# Minibinder variants against a Borreliaceae ABC transporter ATP-binding protein

The target is an ABC transporter ATP-binding protein from Borreliaceae, or possibly one domain of it.

Target sequence: MRLNLINVNKSYKTFKEIVHANKDITLDLKARDMVWISGSTGSGKTTLVNLIAGIDTQDSGDVIFDSLSLSNMRERQRTLFRRYNMGLIFQHFELIASLTGFENILLPLRFSNKSHKQAKNRVAELVKLFNLESFVDRKPKHMSGGQRQRIGIARAFVYEPKLILGDEITSHLDLKTATFIYSVVKHYIEEKGAIGIFISHDSNLEKFANKFYRIEDGILSLRSEYA

Starting binder sequence: GLLDPVEYPVITLDNFIEVSKHRPPTYAMKYFTLDYAQFVLDRLEDPDDAKELDKLIKELSKAPISEFAEVFKKFEKLMIKVEKELEAEAQ

The two are predicted to dock like this:
């Protein structure tokens, strides 16, 4: 797995001004890279994640996965690529309120050709991996914020992704739980040869990440003090 | 059932409407909507519905997040129609 961003630019026009959310972003990542990107609110961090995921489209430059340009894909190709290759973890959980935790984790697998038994077995593996047994059968209304966050994290792993993208994934978790989550994710990245990109204020990532960047005013810079 | 893929966007829309009262739409909602919409398109047999859904997927994808809610309303209406047709076909 290799991820290349080549001079990626993105701007948004508001009523009063143009916001340059990402400016000439270049990034070269390979298998087993676990990346911590720090940055303040308004730095362009969420824009960067959405461009890598192909949820939004850059104004110029390219986002390349193993020689495949994301922007050159047709819409169907890009959606299927995200489904089978990316695990996206959002700051807000986006759980379906009428479904249990188990059902929320299971739902994306309904979009595949897996049998119902195969899909249930995969979710059961993730329930065990992320220690969800005590609350996974509850609906989100009966969960804490941290419990809901863990369900959303587990859901991102159902297709065994090659790229994990996280935006503030531990903001609702205590230190012990955040450390546990990152250790599970790090082990997955190392074992499967995946890439992980985590945008976070959580300094706990220092212990798990092996690449360190900062984004400010749309500019991505290497934090060489960790190299 | 509750795990029926056709119901996923309707449930997501209810959560989206509730969240939209207090803050703008999220990229997570756009992500899940695009994923589900393509799943439905791939299985849709009615050629007129398929053409309409394909057009809506392109609109959903291109819509800036600030305009996403309006395109989503069109998508919801089509999914309700498609759900009824799929239920009738299954019988």
């Amino acid at each position: 797995m290799r991820l290349n961003l080549i001079n990626v630019n993105k701007s948004y026009k508001t009523f009063k001004e143009i916001v340059h959310a990402n400016k000439d972003i270049t990034l070269d990542l390979k298998a087993r890279d676990m990346v911590w990107i720090s940055g303040s609110t308004g730095s362009g961090k969420t824009t960067l994640v959405n461009l890598i995921a192909g949820i939004d489209t850059q104004d110029s430059g390219d986002v390349i996965f193993d020689s495949l340009s994301l922007s050159n894909m047709r819409e169907r190709q890009r959606t299927l690529f995200r489904r089978y290759n990316m695990g996206l973890i959002f700051q807000h959980f986006e759980l379906i309120a009428s479904l249990t935790g188990f059902e929320n984790i299971l739902l994306p697998l309904r979009f595949s050709n897996k049998s119902h038994k195969q899909a249930k077995n995969r979710v059961a593996e993730l329930v065990k991996l992320f220690n969800l047994e005590s609350f996974v059968d509850r609906k989100p209304k009966h969960m804490s914020g941290g419990q809901r966050q863990r369900i959303g994290i587990a859901r991102a792993f159902v297709y065994e992704p090659k790229l994990i993208l996280g935006d503030e994934i531990t903001s609702h978790l205590d230190l012990k739980t955040a450390t546990f989550i990152y250790s599970v994710v790090k082990h997955y990245i190392e074992e499967k040869g995946a890439i992980g990109i985590f945008i976070s204020h959580d300094s706990n990532l220092e212990k798990f990440a092996n690449k360190f960047y900062r984004i400010e005013d749309g500019i991505l810079s290497l934090r060489s003090e960790y190299a | 059932g509750l795990l029926d893929p056709v119901e996923y966007p309707v449930i997501t829309l209810d959560n989206f409407i509730e969240v939209s009262k207090h803050r703008p739409p999220t990229y997570a909602m756009k992500y899940f909507t695009l994923d589900y919409a393509q799943f439905v398109l791939d299985r849709l047999e009615d050629p007129d519905d398929a053409k309409e859904l394909d057009k809506l997927i392109k609109e959903l994808s291109k819509a800036p997040i600030s305009e996403f809610a309006e395109v989503f309303k069109k998508f919801e209406k089509l999914m309700i129609k498609v759900e009824k047709e799929l239920e009738a076909e299954a019988q």

Every structure and binding outcome here is computed, and none has been measured.

## T12A

Is binding predicted to be tighter or looser after T12A? Tighter. In the binder's first helix, T12 has no steady contact with the target, while A12 just brushes the target's I96 and L107. The binder's I11 also gains contact with target L99. Removing threonine's bulk and hydroxyl may let the helix settle against this hydrophobic patch. The variant becomes the parent sequence.

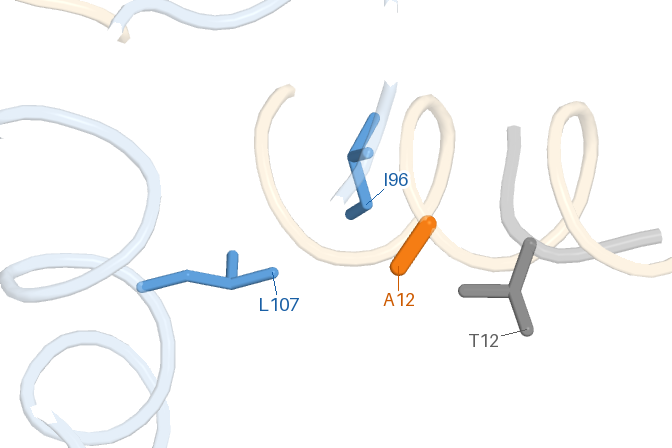
T12A near target I96 and L107, with the old binder laid onto the new pose, the old side chain gray, the new one orange and target residues blue. Each close-up shows one of several predicted models, with close polar atoms joined by dashes; the text counts only contacts that most of the models share.

## K30Y

Is the K30Y variant a predicted improvement over the parent sequence? No, it's a large step backward. K30, in the binder's second helix, rests against target I55 and hydrogen-bonds to its backbone. Tyrosine keeps the packing but loses the bond.

Elsewhere, binder A12 and F16 gain contact with target I96, and binder M29 with target E94. The binder's I11, Y27 and F32 lose their links to target L99, D56 and E94, respectively. A rigid ring probably cannot reach the backbone as flexible lysine does, so the parent keeps K30.

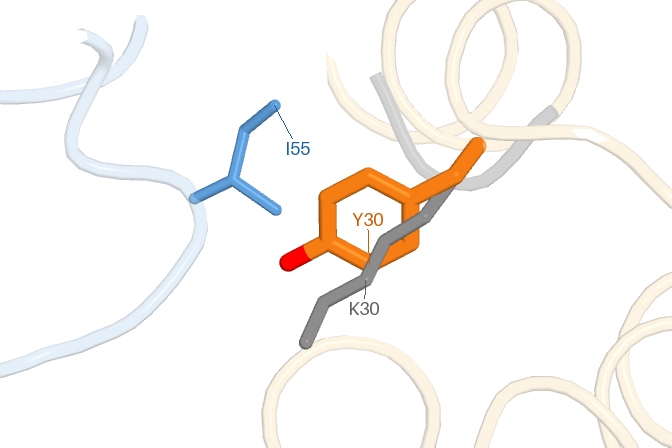
K30Y beside target I55.

## Q38M

Is Q38M likely to make the binder stickier toward the target? No, it is predicted to be less sticky. Both side chains lie against target R76 and T79 from the second helix, and the variant adds a hydrogen bond between binder R43 and target N113. These contacts don't explain the decline, though a polar amide may suit such polar neighbors better than methionine. Q38 stays.

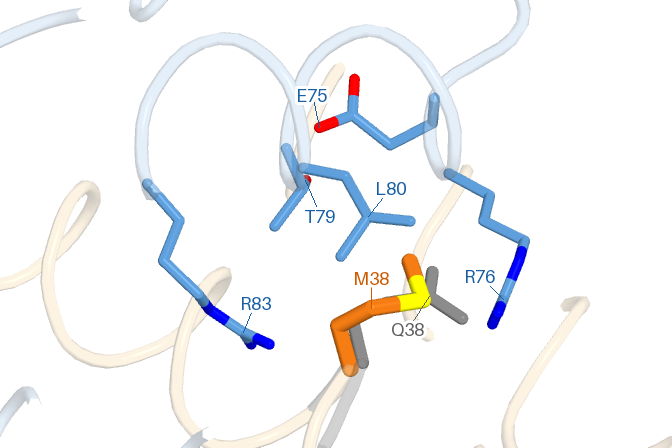
Q38M with target E75, R76, T79, L80 and R83.

## D42Y

Should we expect tighter or looser binding after D42Y? Looser. D42, further along the binder's second helix, forms a salt bridge with target R76. Tyrosine lies against that arginine but has no negative charge to offer it, which probably accounts for the loss. The change is dropped.

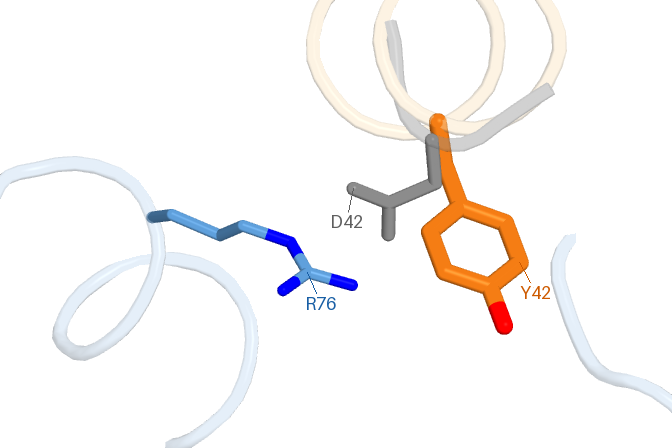
D42Y beside target R76.

## F39I

Does F39I improve on the parent sequence in predicted binding? Yes, it's an improvement. F39 in the second helix contacts target F111, whereas I39 nestles against both F111 and R83. The smaller, branched side chain may fit better between the aromatic ring and arginine's hydrocarbon stem.

Binder A12 now sits against target I96, binder N15 hydrogen-bonds to the backbone of target A97, and binder M29 meets target E94. Binder I11 and Y27 lose their links to target L99 and D56, as they did with K30Y, so those links appear dispensable. The parent sequence now carries T12A+F39I.

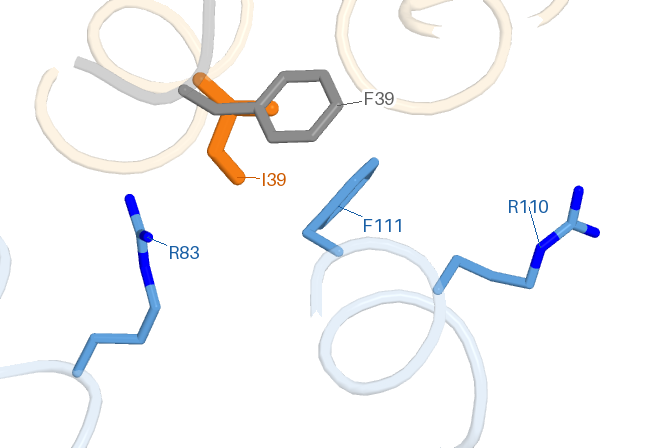
F39I with target R83, R110 and F111.

## D35E

Would D35E be expected to make the binder stickier? No, likely less sticky. D35, in the second helix, holds target R83 through a salt bridge and a hydrogen bond involving backbone. Glutamate keeps the bridge and lies against the arginine, but the hydrogen bond disappears. Its extra carbon seems to spoil the geometry despite the identical charge, and D35 is retained.

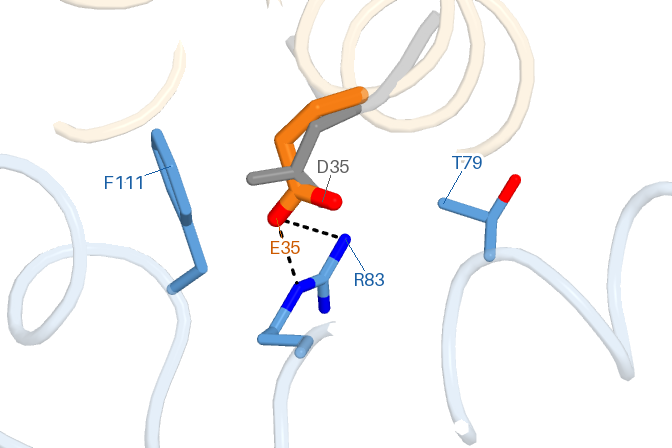
D35E with target T79, R83 and F111.

## L2D

Tighter or looser predicted binding after L2D? Neither, really. L2, in the loop at the binder's N-terminus, has no lasting target contact. Aspartate touches and hydrogen-bonds to target H116 and forms a salt bridge with target K120. Polar contacts at a chain end may gain too little to repay the cost of shedding water and losing mobility. The parent keeps L2.

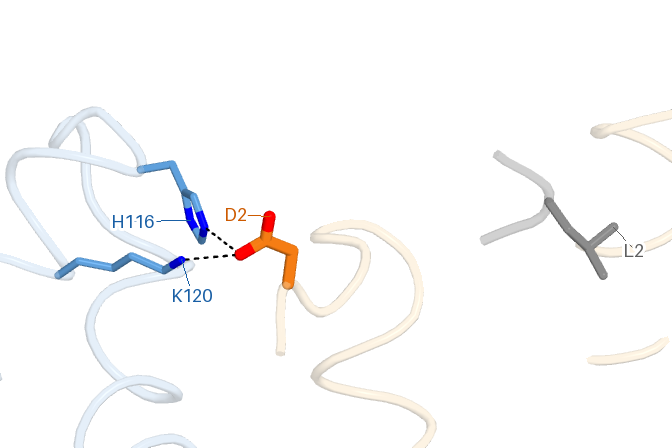
L2D near target H116 and K120, with the old binder laid onto the new pose.

## A28G

Is the A28G variant modelled as an improvement over the parent sequence? No, it's on par. A28, early in the second helix, tucks against target F90 and E94. Glycine only grazes them, and binder M29 loses contact with E94. The methyl group apparently contributes little, but removing it brings no benefit, so A28 remains.

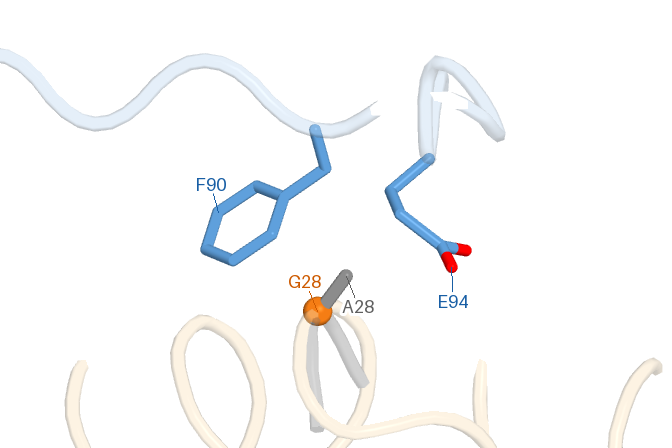
A28G beside target F90 and E94.

## Y8M

Is Y8M likely to make the binder stickier? No, predicted binding is about unchanged. In the parent sequence, Y8 of the first helix lies across target L107, R110 and F111. Methionine keeps only L107, which suggests that the ring's broader coverage adds little. The change is not kept.

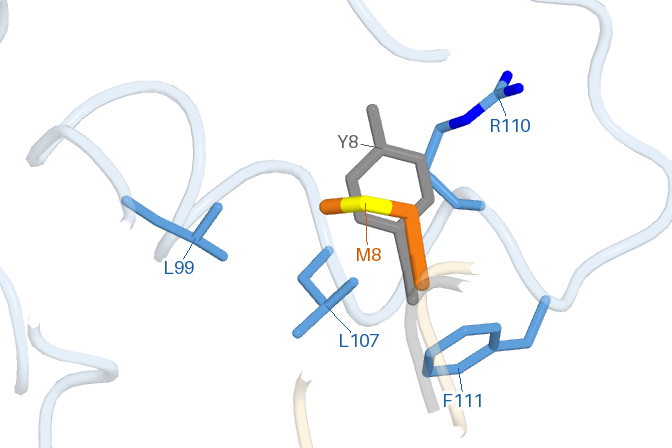
Y8M with target L99, L107, R110 and F111.

## P25A

Is computed binding tighter or looser after P25A? Much looser. Neither proline nor alanine has a steady target contact from this loop just before the binder's second helix. Yet the pose shifts, and binder F32 loses contact with target F90. Proline restricts the backbone, so it may hold the loop in a shape that positions the helix. P25 stays.

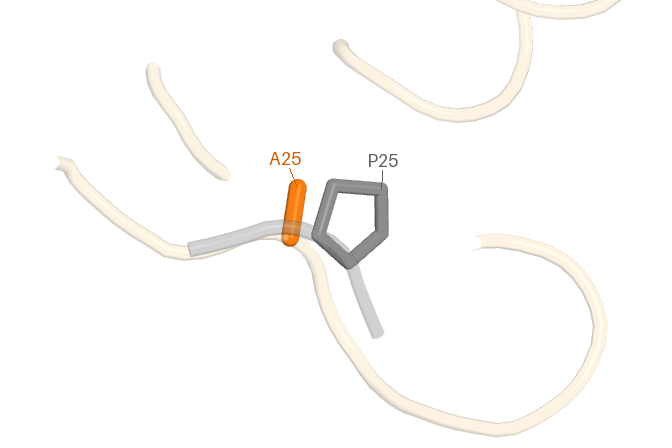
P25A, with no target residue close enough to be drawn.

## R23F

Is R23F a predicted improvement over the parent sequence? No, it's a step backward. R23 reaches from the same binder loop to form a salt bridge with target E94, while phenylalanine finds no steady partner. Binder T26 also loses its hydrogen bond to E94, and binder M29 its contact there. The positive charge seems to organize this cluster, and the parent retains it.

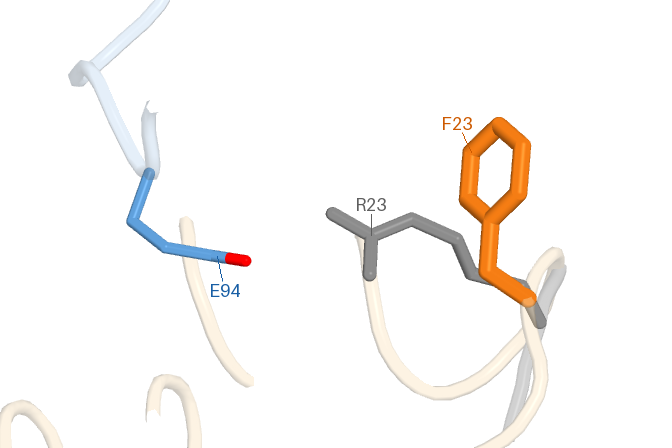
R23F near target E94.

## Y27G

Is Y27G predicted to make the binder stickier? No, less sticky. Y27, at the start of the second helix, leans on target N50. Glycine hardly reaches target N50 or I55, and binder M29 parts from target E94. Losing the ring probably leaves a gap, and glycine may also loosen the helix. The change is discarded.

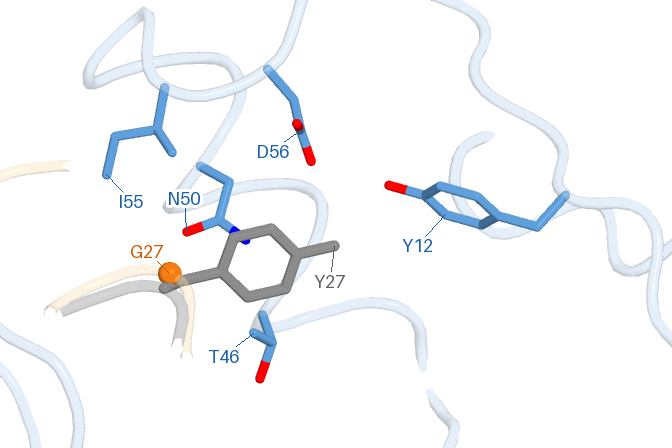
Y27G with target Y12, T46, N50, I55 and D56.

## Y8Q

Tighter or looser modelled binding after Y8Q? Neither, really. Glutamine trades the first-helix tyrosine's contacts with target L107, R110 and F111 for a faint touch on F111. Meanwhile, binder P5 meets target L99, and binder V6 meets target E103 and L107. These may compensate, or the tyrosine may simply matter little, as Y8M suggests. Y8 remains.

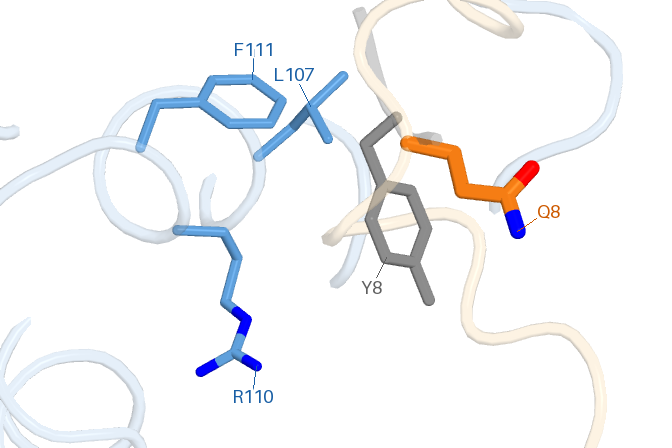
Y8Q with target L107, R110 and F111.

## D42V

Does the D42V variant improve predicted binding over the parent sequence? No, it's a step backward. Valine gives up the second helix's salt bridge with target R76 and scarcely reaches that residue. A new contact between binder L2 and target H116 does not make up the difference. With both tyrosine and valine faring worse, the missing charge is the likeliest cause, and D42 stays.

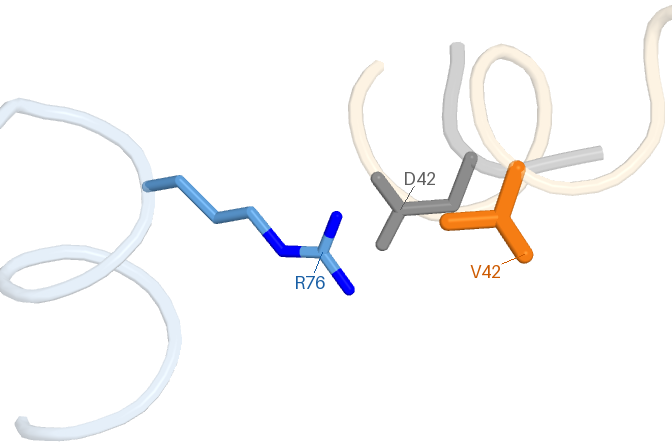
D42V beside target R76.

## Y8S

Is Y8S expected to make the binder stickier toward the target? No, likely unchanged. Serine only skims target L107, R110 and F111, which tyrosine covers, and no new contacts appear elsewhere. Together with methionine and glutamine, it suggests that this first-helix position tolerates a wide range of size and polarity. The parent sequence stands.

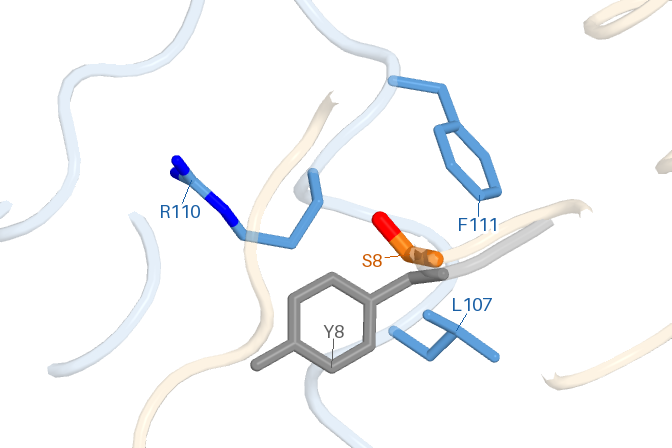
Y8S with target L107, R110 and F111.

## The resulting design

The best design is T12A+F39I. It is predicted to bind far better than the starting binder, and its interface is modelled with confidence.

Final binder sequence: GLLDPVEYPVIALDNFIEVSKHRPPTYAMKYFTLDYAQIVLDRLEDPDDAKELDKLIKELSKAPISEFAEVFKKFEKLMIKVEKELEAEAQ

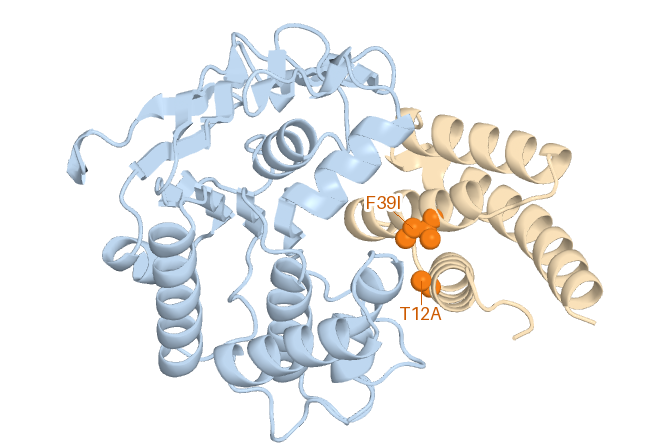
The whole final complex, with the target pale blue, the binder pale orange and the side chains that differ from the start as orange spheres.

## What this target wants from a binder

The predictions favor a binder whose second helix carries most of the interface, with polar partners matched in both charge and reach. That means binder D35 for target R83, D42 for target R76, K30 for the backbone of target I55, and Q38 beside target R76 and T79. In the preceding binder loop, they favor R23 for target E94 and proline at position 25, apparently for shape.

For packing, the predictions prefer a small alanine at binder position 12 near target I96, isoleucine over phenylalanine at 39 against target R83 and F111, and tyrosine over glycine at 27 against target N50. Binder Y31 and F32 both contact target F90, but neither is varied, so their importance is inferred from structure alone. Binder positions 2, 8 and 28 tolerate the changes tried without a predicted gain.

The changes to avoid, by these predictions, are replacing the binder's polar partners with hydrophobic or aromatic side chains, lengthening D35, removing P25 and stripping Y27 down to glycine.